Nanobody designs against UPF0235 protein Atc_2609

The target was Acidithiobacillus UPF0235 protein Atc_2609: MQTPWRPSGSAAGTLTVQVQPGARDDCVVGYHGDALKIRLRARAVDGAANAALLSFLARRLDLGPGQVVLRHGTHSRRKVLVLSELCSHQRQLLDLLLSQSAPVEPHDHRHRPKP

The starting nanobody, numbered sequentially like the target, was: QVKLEESGGGLVQAGGSLRLSCAASGSTSRILIIGWFRQAPGKEREFVADILWDDGDPYYADSVKGRFTIYRDNYKNTVYLQMNSLKPEDTAVYYCNAQRLGTGEKYWGQGTQVTVSS

The predicted pose of the binder on its target:
Amino acid sequence: MQTPWRPSGSAAGTLTVQVQPGARDDCVVGYHGDALKIRLRARAVDGAANAALLSFLARRLDLGPGQVVLRHGTHSRRKVLVLSELCSHQRQLLDLLLSQSAPVEPHDHRHRPKP
Amino acid sequence: QVKLEESGGGLVQAGGSLRLSCAASGSTSRILIIGWFRQAPGKEREFVADILWDDGDPYYADSVKGRFTIYRDNYKNTVYLQMNSLKPEDTAVYYCNAQRLGTGEKYWGQGTQVTVSS
């Protein structure tokens, strides 16, 4: 039942992530329990990996400076981020990312979305 | 800018309680996260607890869970750290820290000493 995103009002909230460092590409993999699993090229979960994570999410969600910050998990693969001052466009990108990353039903063609 | 002033430190026996206060002034509507770090002599500064300014969502370090409570006064720009069941290893200078919305800029208080005697 728990999701990676916990809203705090209409324009903010916390996002829990599980970081996998040392990957070939930066990408969102899916869920890992109540966390969004993200692979990063950065080789450690230190300051450089933290900066890479924030930059990756800022690019993916069209965030400006300071709209995503690390709240907890500086030296941990499990990190809690705060997103703030989200406009409706940025919130739509977040909702899309969360829905696309959620576990999918196997091969159910009856529920395929149409353009 | 944001100015942070800590108070409430002191000497207490093990098992006792103290309440720290952090009064924020200035551009306080721009605070995103506010909380407490501590530093014992010869050790690195460590996280204790914080709270999201707007909705009061708290987060605690494992070493203080169940003993410390962080909360905000809705009518004052003040954050409190209620410290119960204090142990000698809680002895440290406690620093208030705030992180600004929009820029991510961090502000620090001057610190307040907490000493727990056995």

All structures and binding changes here were computed predictions, not measurements.

The first design carried R30S and was predicted to be a worse binder than the incumbent, the best design so far, which was then the starting nanobody. R30, in CDR1, had formed a salt bridge with E85 on a target loop. Serine is short and uncharged, and the variant had no reliable pose, suggesting that the charge pair helped anchor the binder.

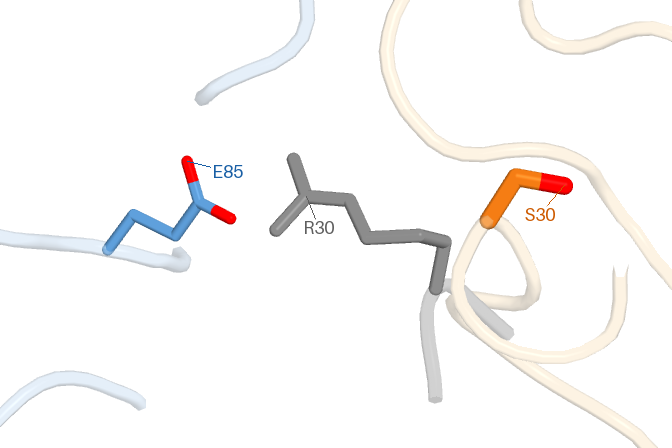
R30S beside target E85, with the old side chain gray, the new one orange and target residues blue. In every panel, a dashed line is a polar contact in that particular model; the text goes by what most predictions agree on, which may be fewer bonds.

With D50P, D55S and G102L together, predicted affinity was lower than the incumbent's. In CDR2, D50 had made a salt bridge to target R71 and a hydrogen bond to target H72, while D55 had hydrogen-bonded to target S8. G102, in CDR3, had grazed target P65, G66 and E85. No convincing complex emerged, and the edits' effects could not be separated.

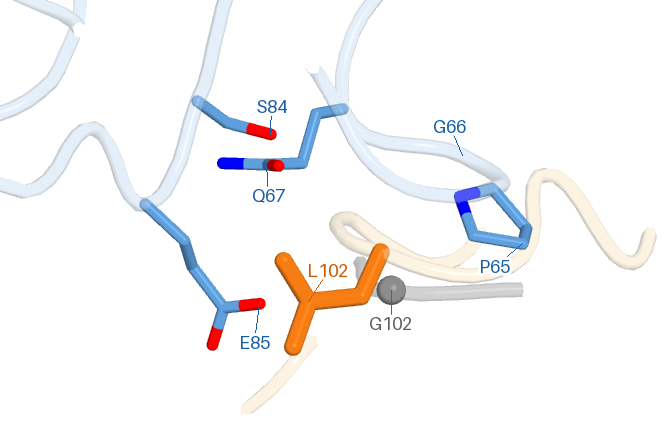
G102L near target P65, G66, Q67, S84 and E85, with the variant overlaid on the earlier pose.

The design combining I51P, L52F and Y59H might well bind less tightly than the incumbent, the prediction indicated. These CDR2 residues had faced a target strand, I51 brushing its R71, L52 resting against R71 and Y59 against H72. The variant's placement was uncertain, and any of the edits could have been responsible.

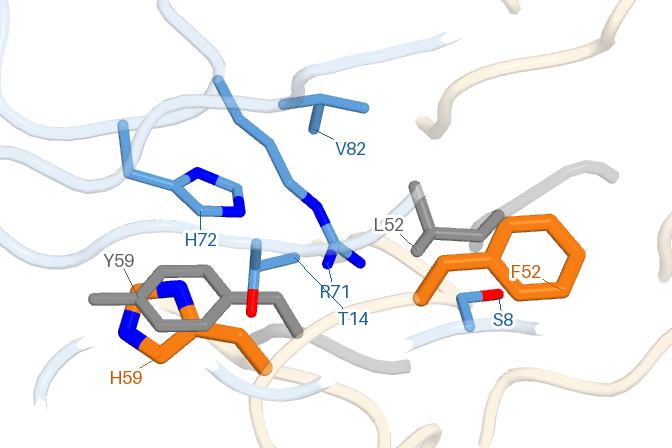
L52F and Y59H overlaid on the earlier pose, near target S8, T14, R71, H72 and V82.

The computed effect of L32F was unfavorable for binding. L32, in CDR1, had made a hydrophobic contact with V82 on a target strand. Phenylalanine is also hydrophobic but is larger and more rigid, so it may not have fitted, though no dependable pose was available to show this.

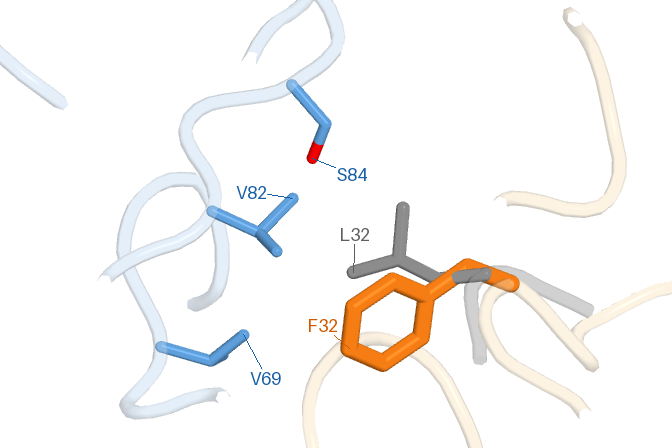
L32F with target V69, V82 and S84.

Y59N was examined next, and predicted binding was diminished. The tyrosine that had leaned on target H72 became a small polar amide, and the binder could no longer be placed with confidence. The contacts did not establish why.

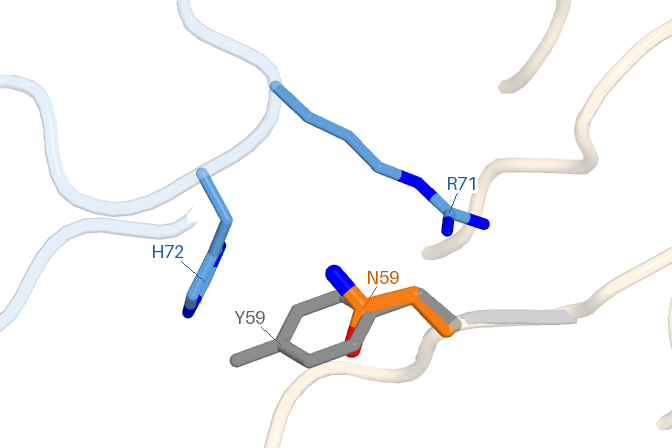
Y59N with target R71 and H72.

Y59L came out as probably indistinguishable from the incumbent in predicted binding. Leucine lay against target R71 instead of H72, and binder D50 lost its hydrogen bond to H72. The new contact may have offset the losses, and an aromatic ring did not appear essential here. The starting nanobody remained the incumbent.

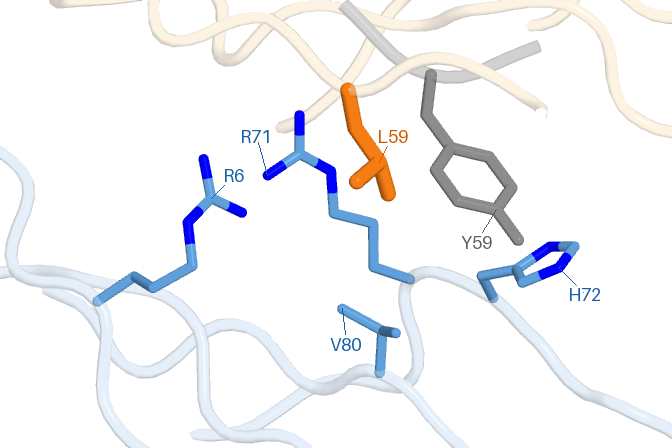
Y59L with target R6, R71, H72 and V80.

D54I was predicted to make a better binder and became the incumbent. D54, in CDR2, had no consistent contact with the target, and isoleucine only skimmed S8 on a target loop. So light a touch hardly explained the gain. Removing an unpaired charge next to the binder's acidic D55 and D57 may have helped.

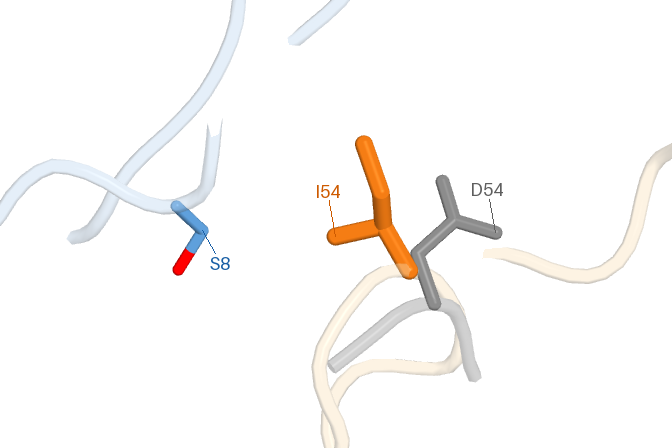
D54I with target S8.

With Y59G, modelled affinity was higher than the incumbent's, and the edit was carried forward. The tyrosine had by now rested on target H72 and V80, which gave way to faint glycine contacts with target R71 and H72. Binder D50 gained packing against target H72, as did binder Q99 against target V69, while L52 lost its packing on target R71 and D55 on target S8. Glycine may have let the binder settle differently, but smaller size alone was no explanation, given the result with asparagine.

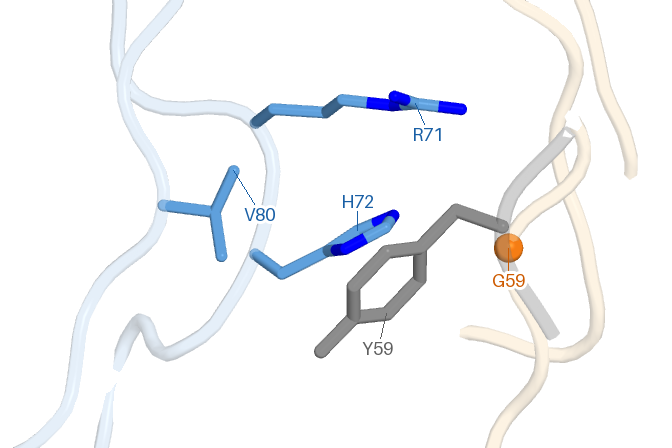
Y59G with target R71, H72 and V80.

Taken alone, G102L might well bind as tightly as the incumbent, by prediction, and it was not kept. Where glycine had hardly reached the target, leucine lay against target Q67 and E85. Binder L52 regained target R71, but Q99 lost target V69, so contacts seemed to be traded. This tolerance hinted that D50P or D55S had caused the earlier triple's decline, although the background had since changed.

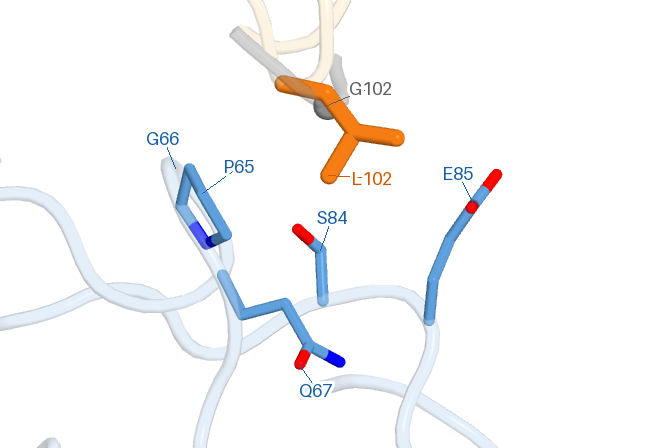
G102L with target P65, G66, Q67, S84 and E85.

The joint effect of P58E, Q99F and G102Q was computed to be strongly unfavorable. P58, in CDR2, had lightly touched target R71. In CDR3, Q99 had sat against target V69, and G102 had grazed the target's loops. The variant had no trustworthy pose, leaving it unclear whether the lost proline, the added ring or the glutamine was responsible.

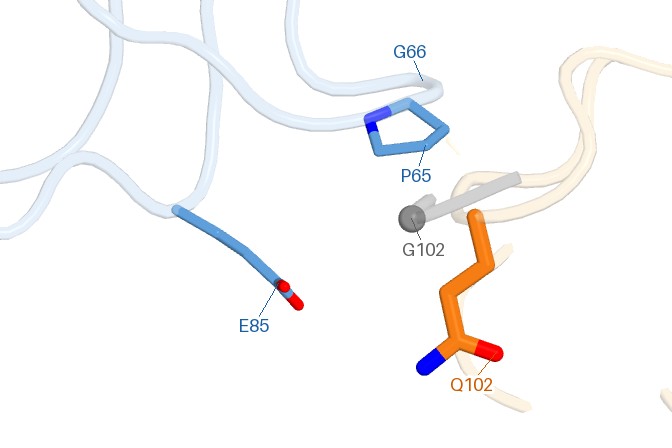
G102Q with target P65, G66 and E85.

When D50H was examined, predicted binding was greatly diminished. D50 had nestled against target R71 and H72, pairing with the first and hydrogen-bonding to the second. Histidine is bulkier and lacks the negative charge, which plausibly explained why no reliable complex was found.

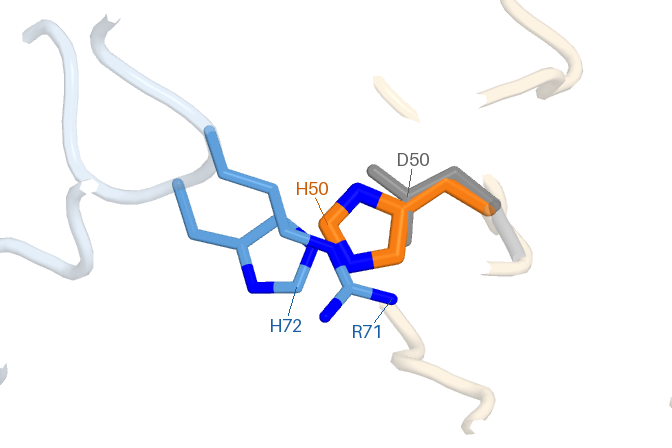
D50H overlaid on the earlier pose, with target R71 and H72.

G104L was probably no tighter or looser than the incumbent in the prediction, and it was set aside. This CDR3 glycine had brushed target G66 and V69, and leucine brushed only G66. The position seemed to have room for a side chain without offering it much to grip.

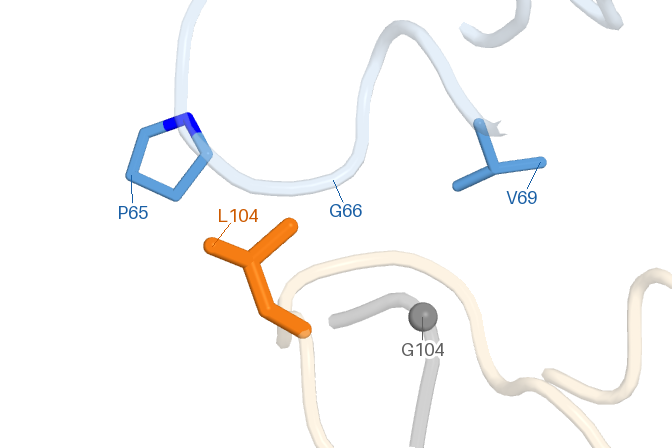
G104L with target P65, G66 and V69.

D50R was predicted to be a much worse binder. It put a long, positive side chain where aspartate had paired with target R71 and bonded to target H72. Repulsion and crowding were both plausible, though the pose was too uncertain to confirm either.

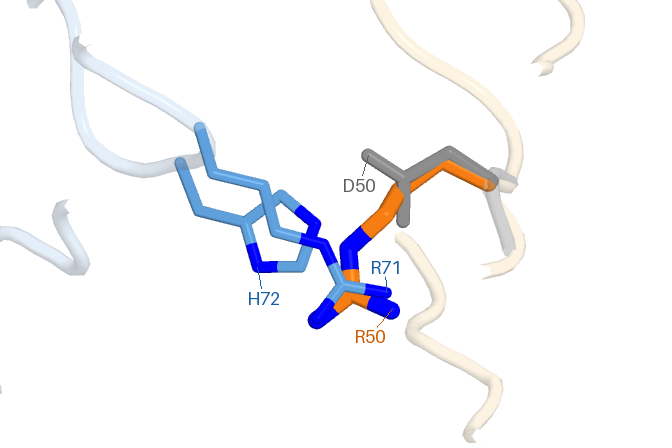
D50R overlaid on the earlier pose, with target R71 and H72.

For D57L, computed affinity was far below the incumbent's. D57, in CDR2, had formed salt bridges with target R6 and R71, plus a backbone hydrogen bond to R71. Leucine could not pair with either arginine, a likely reason that the variant found no dependable pose.

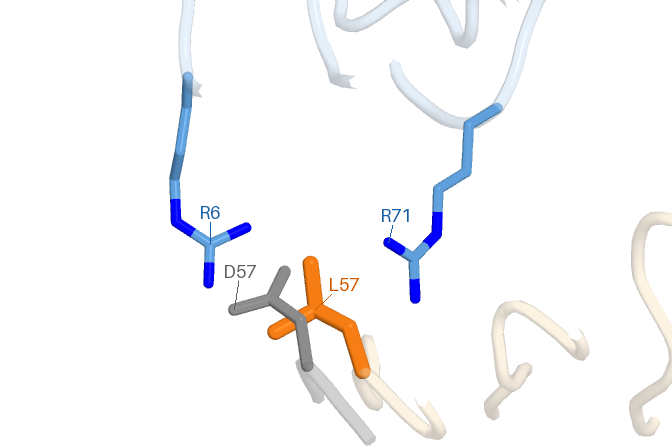
D57L with target R6 and R71.

On its own, L52F might well bind far less tightly than the incumbent, according to the prediction. Leucine had rested on target V82, whereas phenylalanine met target S8, G13 and T14 in a shifted pose. Binder D50 lost its packing and hydrogen bond with target H72, and D57 lost its salt bridge to target R71. The ring apparently found room at the expense of these polar anchors.

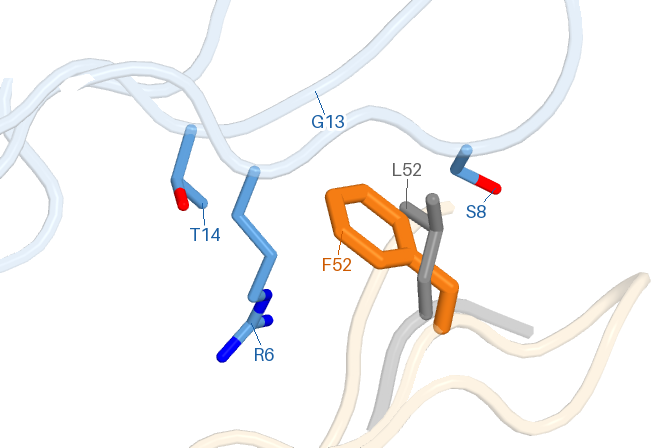
L52F with target R6, S8, G13 and T14, with the old binder overlaid on the new pose.

The modelled effect of D55Y was unfavorable for binding. Tyrosine replaced the hydrogen bond to target S8 with packing against target S8 and A12, and binder L52 again reached target R71. The added surface seemingly did not make up for losing a hydrogen-bonding acid near the target's arginines.

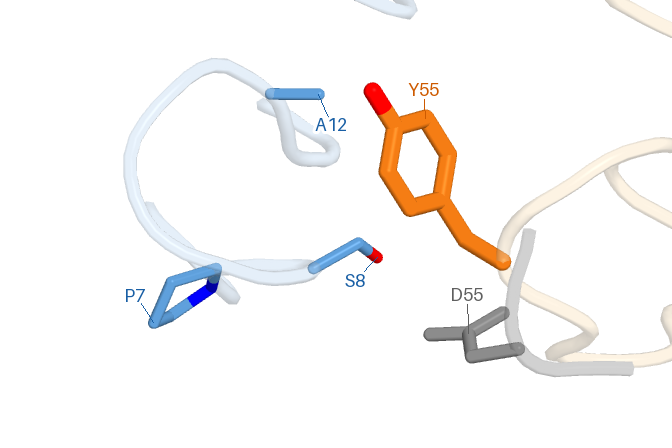
D55Y with target P7, S8 and A12.

D57Y was examined next, and it reduced predicted binding. Tyrosine kept the backbone hydrogen bond to target R71 and lay against target R6, but both salt bridges were gone. Aromatic rings can stack against arginine, which may be why it cost less than leucine had. Both results pointed to a preference for negative charge.

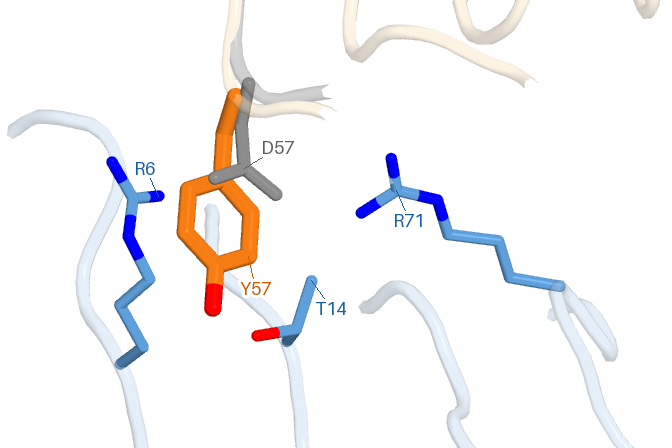
D57Y with target R6, T14 and R71.

D50N was probably far looser than the incumbent, going by the prediction. Asparagine is close to aspartate in size and can still hydrogen-bond, but it cannot form the salt bridge with target R71, and the binder could not be reliably placed. Together with histidine and arginine, this suggested that the charge itself mattered.

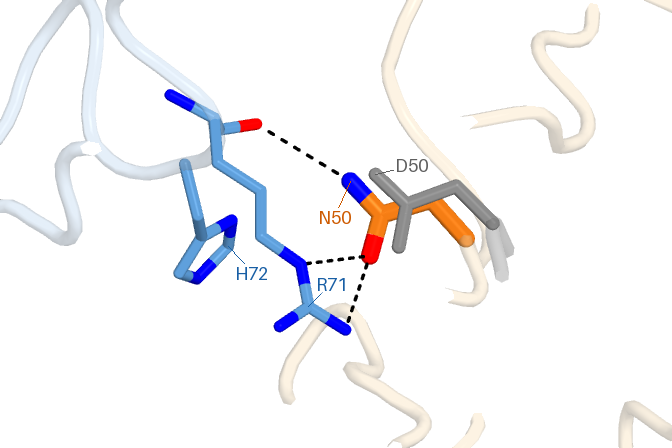
D50N with target R71 and H72.

T28I, L101K and G104L together were predicted to make a better binder, and this design became the incumbent. Position 28, in CDR1, had no lasting target contact before or after. In CDR3, K101 lay against target E85 as leucine had, offering a complementary charge but showing no salt bridge. L104 lightly touched target G66, V68 and V69. Binder D55 gained packing on target S8, and D57 on target R6. G104L had been neutral alone, so the gain presumably involved the other edits or the combination.

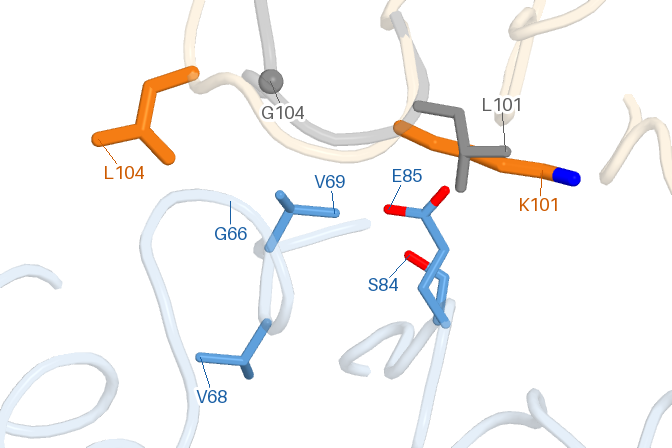
L101K and G104L with target G66, V68, V69, S84 and E85.

That design was the best overall, with a confidently modelled interface and far better predicted binding than the start. It carried T28I, D54I, Y59G, L101K and G104L: QVKLEESGGGLVQAGGSLRLSCAASGSISRILIIGWFRQAPGKEREFVADILWIDGDPGYADSVKGRFTIYRDNYKNTVYLQMNSLKPEDTAVYYCNAQRKGTLEKYWGQGTQVTVSS

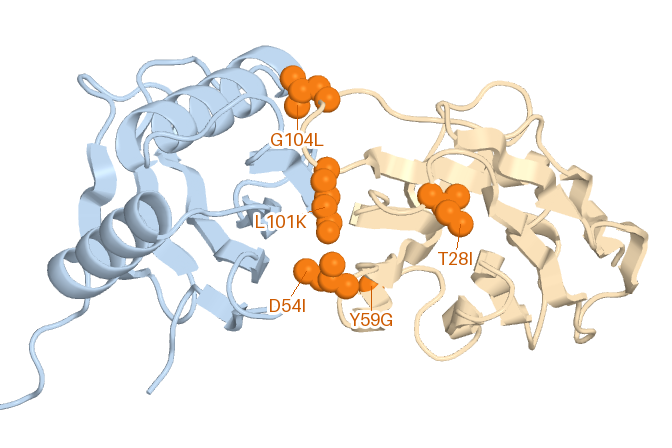
The final complex, with the target pale blue, the binder pale orange and side chains that differ from the start as orange spheres.

The predictions favored a binder that met this target's charges with opposite ones. Aspartate was preferred at binder position 50, against target R71 and H72, and at 57, against target R6 and R71. Aspartate also suited 55, where it finally engaged target R6 and S8, and arginine suited 30, opposite target E85. Around these, leucines at 32 and 52 covered target V82. Binder I33, F47 and Q99 rested on target R71, H72 and V69 respectively, though none was tested alone.

The predictions also favored isoleucine over aspartate at binder position 54 and glycine over tyrosine at 59. Positions 102 and 104 tolerated leucine, while I28 and K101 were supported only as part of a combination. What they disfavored was removing the charge at 30, 50, 55 or 57, placing asparagine at 59, or enlarging the leucine at 32 or 52 to phenylalanine.